A proline sits near the end of a helix, its ring exposed among leucines and serines, just before the chain relaxes into a loop. It marks the site explored here on the THUMP domain of a probable tRNA sulfurtransferase from Acholeplasma laidlawii. The binder is an antibody Fv. Every structure and binding outcome below comes from computational prediction, and none is measured.

Target sequence: DEVIKQLGYVSGIHSFSYIYKTTKDIESIAQLAKEVIQKEVKLPTTFKIETKRTDKNYPLKSLEISQKVASLVLPSFDGLKVEVRNPETVLDIELRSEGTYIYVGK

Starting Fv: VH: QVELVQSGAEVKKPGESLKISCKGSGYTSKIDLIGWVRQAPGKGLEWMGIIDLDNGNARYSPSFQGQVTISADKSISTAYLQWSSLKASDTAMYYCARIKTADGDLYMAYWGQGTLVTVSS VL: DIALTQPASVSGSPGQSITISCTGTSSDIGGYFVVSWYQQHPGKAPKLMIYEDSKRPSGVSNRFSGSKSGNTASLTISGLQAEDEADYYCSSLDNDIVNFVFGGGTKLTVL

In silico complex, binder last:
Amino acid sequence: DEVIKQLGYVSGIHSFSYIYKTTKDIESIAQLAKEVIQKEVKLPTTFKIETKRTDKNYPLKSLEISQKVASLVLPSFDGLKVEVRNPETVLDIELRSEGTYIYVGK
Amino acid sequence: QVELVQSGAEVKKPGESLKISCKGSGYTSKIDLIGWVRQAPGKGLEWMGIIDLDNGNARYSPSFQGQVTISADKSISTAYLQWSSLKASDTAMYYCARIKTADGDLYMAYWGQGTLVTVSS
Amino acid sequence: DIALTQPASVSGSPGQSITISCTGTSSDIGGYFVVSWYQQHPGKAPKLMIYEDSKRPSGVSNRFSGSKSGNTASLTISGLQAEDEADYYCSSLDNDIVNFVFGGGTKLTVL
């Protein structure tokens, strides 16, 4: 797993974003997602997993990836509540041909 | 070989506390989840809740939230189901199950032998 | 309290095929509906027969098959044998709260 730190700006506030990398299998993605939530997300929160899939040969669609990762993550955190319309926290997954990137959005 | 061994049968009176156990062996997954299932005499299966053995976090069925405590001791691969004050309606068989995943889909792959809890005056 | 509906009982003769249905009755079924099936003989713990709608774990006879259409899952037992007499439960996960739901169970009698 790799961690990439990014500097971002929000209305004059300086912030850092971490981007984490893993393989493309659902269990590895879910395990890294759990670690990301533990490190970067204050609980309790409402949350949503959003997946962008640029690897067109991957057998699962973006929504399927989000649903399967969520099912593996939620048991580990009683402070997570799924909210698709206006979540406080978005966990972003970007599945590419070379691997999967995970980060906390917004 | 995966094996779940539950503690022995219990006979209790209303108001007493109880803690039953489910000890696992032979399982080596990064995702290590144990579920608890109740079966009242002559009735069907009811989901009670799940625990992540790695970090001790539990989630409960709405019907059982606040009614029981699910906990774990990671060092001995054991999950627990606990009542602070038993009721006669808690009389049931209690199963633990090891939860596995196949591509993110969860299912109760292996089951303990069950612990019969009888609560009567 | 049943969120998955199963017939209370089914019966068949040795050698026949029978099918047990499991129909979802909540809105959560329409969004994410993945079913597992469990067999329970009297006095015994349940045993996984089918997961992920149609997959069999190692050691389960290919006489057991699962399928799903819409919000109804089906367990089919072909070549019915006396040992198949048991209670059968379907189960599905409500992802939003990590809450497994069981059907009410179906008693299979082999005549």

Binder residues carry HC or LC for heavy or light chain, and residues without a prefix belong to the target. Numbering runs sequentially along each chain, without an antibody scheme. Each round makes its swaps in the parent, the best design so far.

At the start, CDR-H2 covers Pro75 and the following loop and forms a salt bridge with Lys34 on a neighbouring helix. CDR-H3 lies along Lys68, Ser71 and Leu72, while the light chain reaches Gln67 and Leu74.

In round 1, grafting LC Ile97Tyr onto the starting design is predicted to improve its grip greatly. The isoleucine, in CDR-L3, has no lasting contact with the target, whereas the tyrosine lies against Gln67, Ala70, Ser71 and Leu74. A broad ring probably suits this helix face because the small alanine and serine leave room for it. HC Arg59 and LC Val98 give up some packing, but this design becomes the parent.

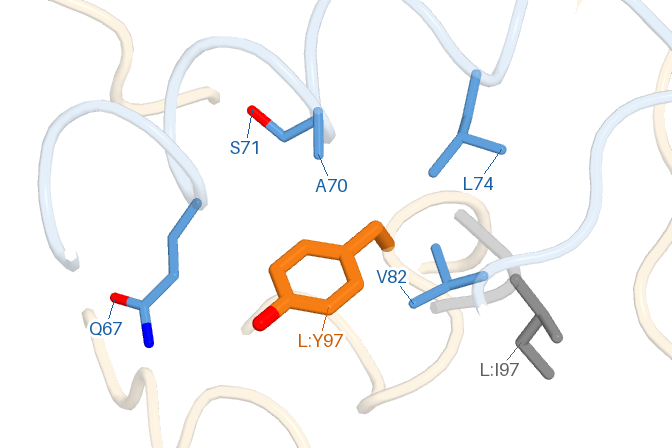
LC Ile97Tyr beside Gln67, Ala70, Ser71 and Leu74, with the old side chain in gray overlaid on the new pose, the new one in orange and target residues in blue. Each close-up shows one of several predicted models, with close polar atoms joined by dashes; some don't hold up in repeat predictions, and the text doesn't count them.

Here's my read on round 2, HC Gly104Phe: probably a loss in predicted affinity. This CDR-H3 glycine hydrogen-bonds to Ser71 through its backbone. Phenylalanine loses that bond and rests against Glu64 instead, while HC Asn57 lets go of Phe77 and Asp78. The loop likely needs a very small residue to approach the helix closely, and the glycine stays.

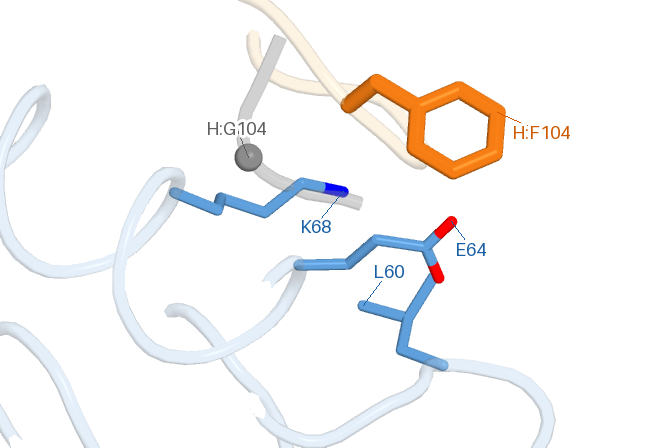
HC Gly104Phe with Leu60, Glu64 and Lys68, the old binder overlaid on the new pose.

Where HC Asp103Lys is made, in round 3, modelled affinity is preserved. The aspartate, also in CDR-H3, bonds to Lys68 through its backbone, and the new lysine only grazes Ile26 and Lys68. Since reversing the charge matters so little, this side chain probably contributes little. The parent is kept.

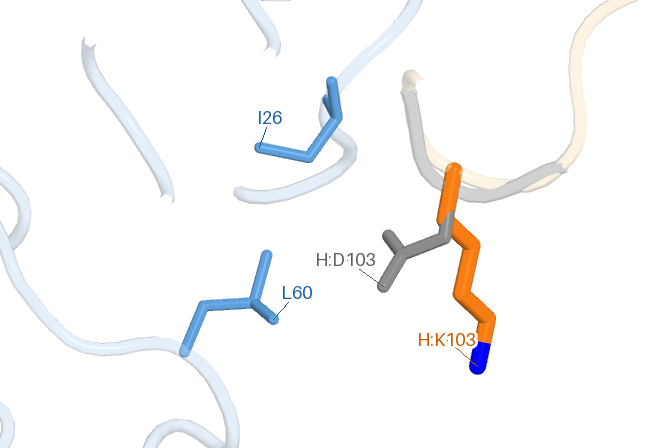
HC Asp103Lys with Ile26 and Leu60.

Once HC Asp103Ser is made in round 4, the computed interaction stays about as it is in the parent. Serine likewise loses the backbone bond and merely brushes Ile26 and Lys68, and some heavy-chain contacts around Pro75 and Ser76 drop away. The position seems to accept short and long side chains alike. The swap is not carried forward.

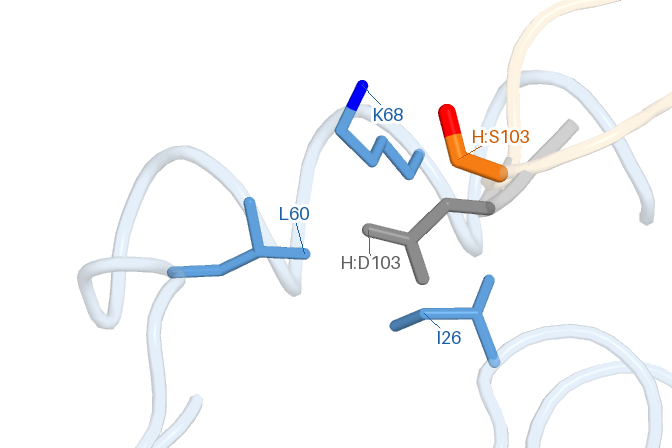
HC Asp103Ser with Ile26, Leu60 and Lys68.

Round 5 combines HC Ile31His, HC Asp103Met and LC Tyr97Asn. With all three present, the binder's hold is expected to loosen sharply. In CDR-H1, histidine keeps the isoleucine's contacts with Glu27 and Leu72, adds Ala30 and Gln31, and hydrogen-bonds to Lys34 and the Glu27 backbone. The methionine's backbone bonds to Glu27 in place of Lys68. The asparagine, however, retains none of the tyrosine's packing. Round 1 makes that loss the likeliest cause, though the swaps are not tested separately. All are dropped.

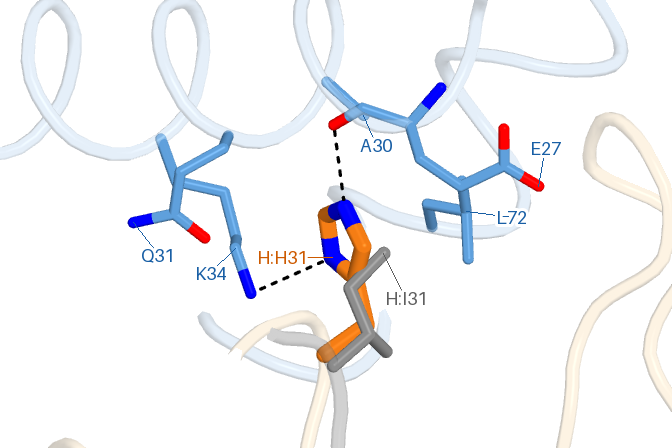
HC Ile31His with Glu27, Ala30, Gln31, Lys34 and Leu72.

In round 6, grafting LC Val98Ile onto the parent leaves its predicted grip essentially unchanged. Either side chain at this CDR-L3 position leans on Leu74. Both are nonpolar and branch at the beta carbon, next to the backbone, and isoleucine's extra carbon finds no new partner. Valine stays.

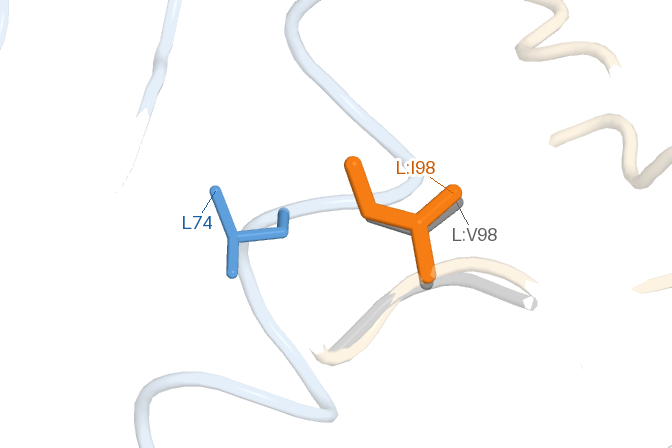
LC Val98Ile beside Leu74.

My read on round 7, HC Ile31Phe, is a probable gain in modelled affinity. Isoleucine touches Glu27 and Leu72, and phenylalanine extends that contact to Ala30 and Gln31. The ring plausibly covers more of the seam between the two helices, where alanine, leucine and the carbon stems of polar residues offer a greasy surface. Histidine reaches the same residues in round 5, where its companion swaps may mask a benefit. This design becomes the parent.

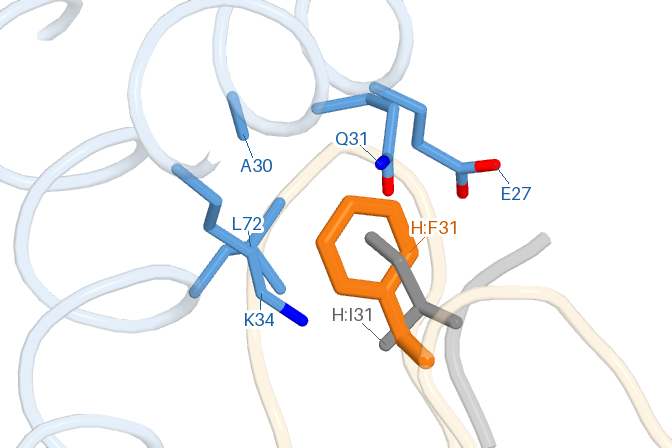
HC Ile31Phe with Glu27, Ala30, Gln31, Lys34 and Leu72.

Where HC Gly104Leu is made, in round 8, predicted affinity falls steeply. Like phenylalanine, leucine trades the backbone bond to Ser71 for contact with Glu64. CDR-H3 forms new hydrogen bonds to Lys68, but HC Asp105 loses its salt bridge there and HC Thr101 leaves Leu72. Aromatic and aliphatic replacements both suffer, which points to a need for glycine's smallness or flexibility. The parent stands.

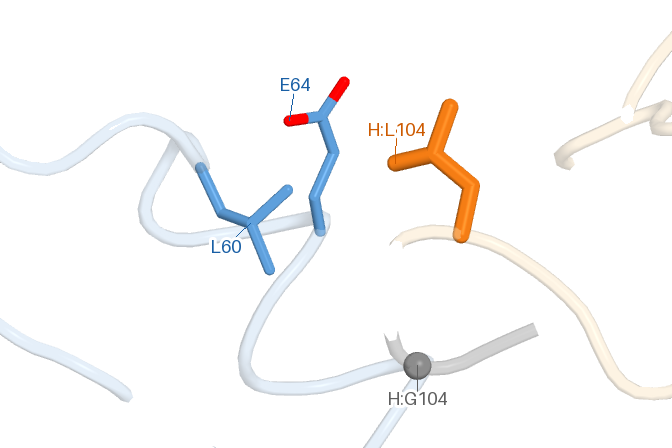
HC Gly104Leu with Leu60 and Glu64, the old binder overlaid on the new pose.

Once HC Asp105Gln is made in round 9, the modelled interaction is undermined. This CDR-H3 aspartate pairs with the positive charge of Lys68, which neutral glutamine hardly reaches. A new hydrogen bond from LC Tyr32 to Lys68 and a salt bridge from HC Lys30 to Glu27 apparently fail to compensate. Charge seems to matter more here than at HC position 103, and the aspartate is retained.

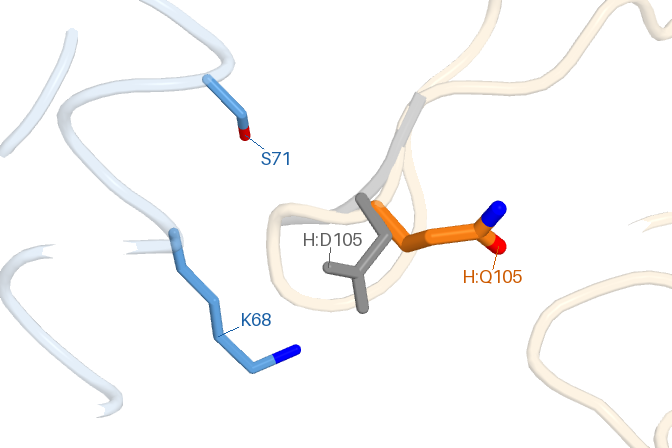
HC Asp105Gln with Lys68 and Ser71.

With LC Val98Asn present in round 10, the hold is expected to loosen greatly. Valine's contact with Leu74 disappears, and asparagine settles on no partner. Nearby, HC Asn55 and HC Arg59 lose their bonds to the backbone of Ser76 and Leu74, respectively. A polar amide is probably a poor match for the leucine surface, and the swap is discarded.

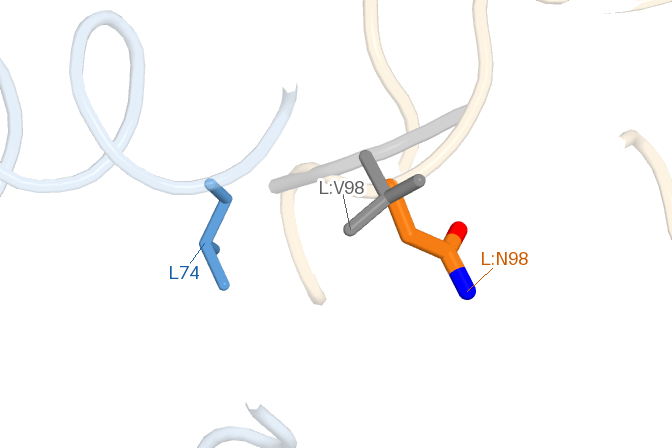
LC Val98Asn beside Leu74.

In round 11, grafting HC Gly104Phe, HC Leu106Asn and LC Tyr32Pro onto the parent weakens its computed grip severely. Phenylalanine again gives up Ser71, this time lying against Leu60 and Glu64. The CDR-H3 asparagine exchanges leucine's packing against Leu72 for hydrogen bonds to Lys68 and Ser71, while the CDR-L1 proline keeps the tyrosine's contact with Gln67. The HC Asp105 salt bridge also breaks. Replacing the glycine is harmful alone, so it probably explains part of the loss. The parent is unchanged.

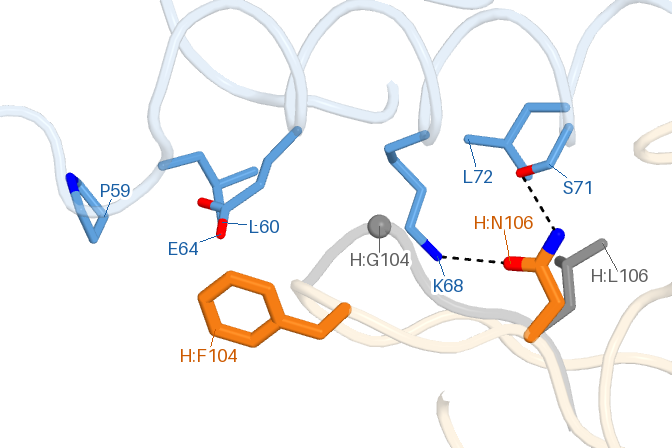
HC Gly104Phe and HC Leu106Asn with Leu60, Glu64, Lys68, Ser71 and Leu72, the old binder overlaid on the new pose.

Here's my read on round 12, LC Val98Met: probably a large loss in predicted affinity. Methionine touches more of the target than valine does, adding Ser71 and Pro75 to Leu74. Yet HC Asn55 and HC Arg59 lose the same backbone bonds as in round 10. I infer that a compact, beta-branched side chain lets CDR-H2 sit well next door, so extra contact here can cost more than it brings. Valine stays.

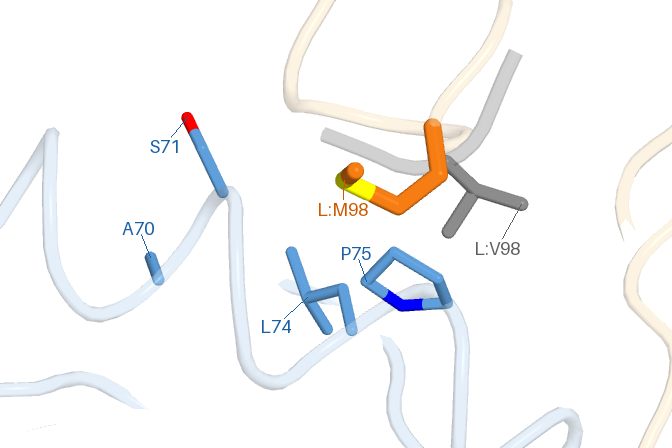
LC Val98Met with Ala70, Ser71, Leu74 and Pro75.

Where LC Asp94Gly is made, in round 13, computed affinity holds level. Neither residue engages the target in any sustained way, so belonging to CDR-L3 does not by itself put a position in the interface. The swap is left behind.

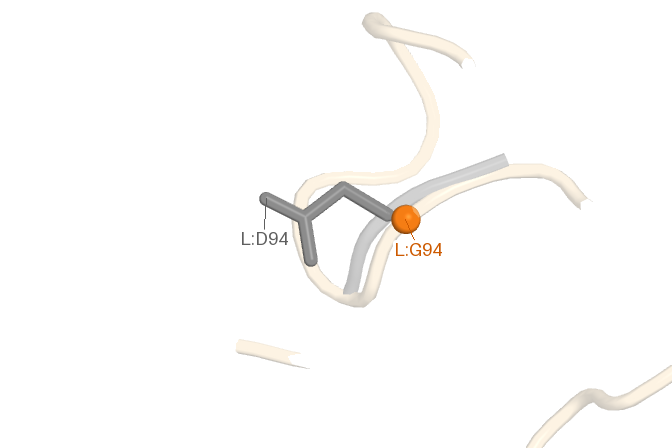
LC Asp94Gly, with no target residue near enough to draw.

Once LC Gly30Asp is made in round 14, the predicted interaction is about as strong as the parent's. The CDR-L1 glycine only skims Gln67, whereas aspartate rests against Leu63 and Gln67 and hydrogen-bonds to the latter. The added contacts do not explain the flat result, though bonds at an exposed edge may simply replace bonds to water. The parent is kept.

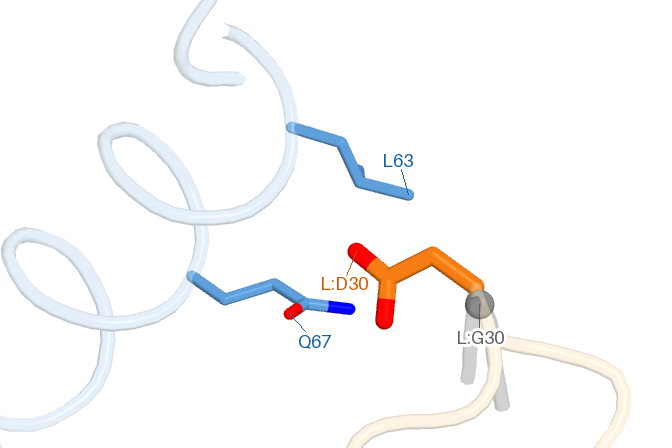
LC Gly30Asp with Leu63 and Gln67.

Round 15 brings HC Ile99Lys, LC Tyr32Phe and LC Tyr97Val. Provided all three are present, the hold is expected to tighten. In CDR-H3, lysine reaches the Ser71 backbone with a hydrogen bond, where isoleucine has no stable contact. Phenylalanine keeps the packing against Gln67 without the hydroxyl. Valine gives up Gln67 but retains Ala70, Ser71 and Leu74 and adds Val82, so this patch can be covered without a ring.

Elsewhere, HC Ser29 gains a bond to Glu27 and HC Leu33 meets Leu72, while HC Gly104 loses its bond to Ser71. That bond is evidently dispensable in this setting. No single swap can take the credit, and all three pass into the new parent.

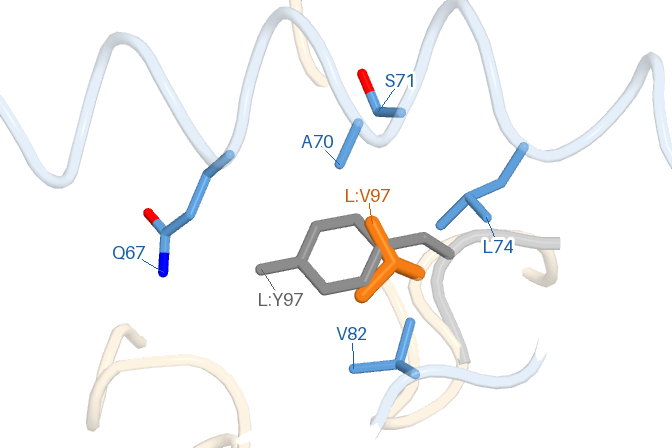
LC Tyr97Val with Gln67, Ala70, Ser71, Leu74 and Val82.

In round 16, grafting HC Asn57Tyr, HC Ala102Tyr and LC Val98Asn onto the parent loosens its modelled grip drastically. In CDR-H2, HC Asn57 bonds to Asp78 and the Pro75 backbone and lies against Ser76 and Phe77, but its replacement only grazes Ser76. HC Tyr102, like the alanine before it, scarcely meets the target. The pose shifts, and LC Asn98 now bonds to the backbone of Leu74, Phe77 and Leu80 while still touching Leu74. Round 10 makes this asparagine a suspect despite its new bonds, but the blame cannot be divided. None of the swaps is kept.

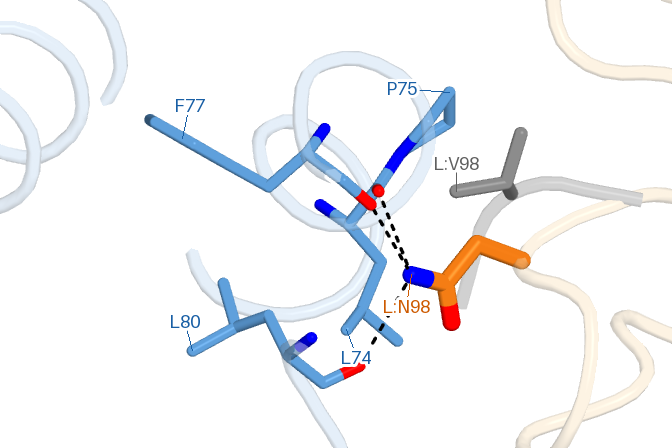
LC Val98Asn with Leu74, Pro75, Phe77 and Leu80, the old binder overlaid on the new pose.

Where LC Gly30Val is made, in round 17, predicted affinity is preserved. Glycine's faint contact with Leu63 and Gln67 gives way to packing against Val84, while LC Phe32 comes off Gln67. This looks like an even trade at the rim of the site, and the parent stands.

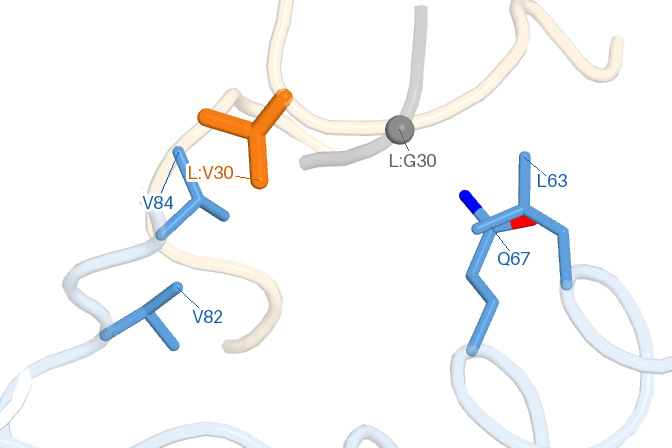
LC Gly30Val with Leu63, Gln67, Val82 and Val84.

Once HC Asn57Val is made in round 18, the computed interaction remains much as in the parent. Valine stays against Ser76 but gives up Phe77 and the hydrogen bonds to Pro75 and Asp78. Those bonds may be worth little, or new contacts, such as HC Arg59 against Phe77, may offset their loss. The swap is not adopted.

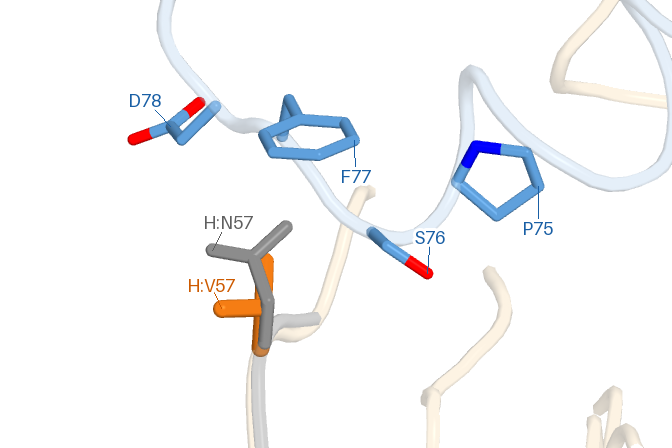
HC Asn57Val with Pro75, Ser76, Phe77 and Asp78.

The best design overall is the one from round 15. It differs from the start by HC Ile31Phe, HC Ile99Lys, LC Tyr32Phe and LC Ile97Val. It is predicted to bind far better than the starting Fv, and its interface is modelled with confidence.

Final Fv: VH: QVELVQSGAEVKKPGESLKISCKGSGYTSKFDLIGWVRQAPGKGLEWMGIIDLDNGNARYSPSFQGQVTISADKSISTAYLQWSSLKASDTAMYYCARKKTADGDLYMAYWGQGTLVTVSS VL: DIALTQPASVSGSPGQSITISCTGTSSDIGGFFVVSWYQQHPGKAPKLMIYEDSKRPSGVSNRFSGSKSGNTASLTISGLQAEDEADYYCSSLDNDVVNFVFGGGTKLTVL

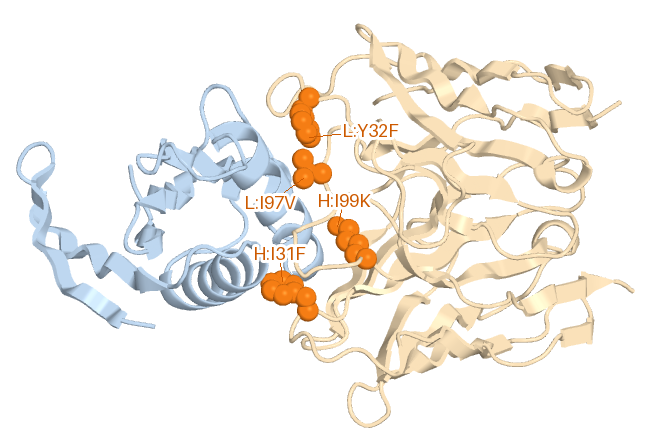
The whole final complex, with the target in pale blue, the binder in pale orange and the side chains that differ from the start as orange spheres.

The predictions favor a binder that packs closely along the helix leading to Pro75. At LC position 97, they favor a side chain that settles onto Ala70, Ser71 and Leu74, as tyrosine does and as valine does alongside its companion swaps. Being nonpolar is not enough, since the starting isoleucine fails to engage. At HC position 31, they favor phenylalanine spanning Ala30 and Leu72, and at LC position 98, valine or isoleucine against Leu74.

Around that packing, the predictions favor an acidic partner for Lys68, supplied by HC Asp105 in earlier parents and by LC Glu52 in the final model. That model also pairs Lys34 with HC Asp52 and HC Asp54, covers Pro75 with HC Leu33 and HC Ile50, and bonds to the target backbone through HC Asn55, HC Arg59 and HC Lys99, although none of these is tested alone. HC positions 57 and 103 and LC positions 30 and 94 tolerate the single swaps tried, without gain. The changes to avoid are bulk at HC Gly104, neutralizing HC Asp105 while it pairs with Lys68, and a polar or long side chain at LC position 98, even when the new residue appears to touch more of the target.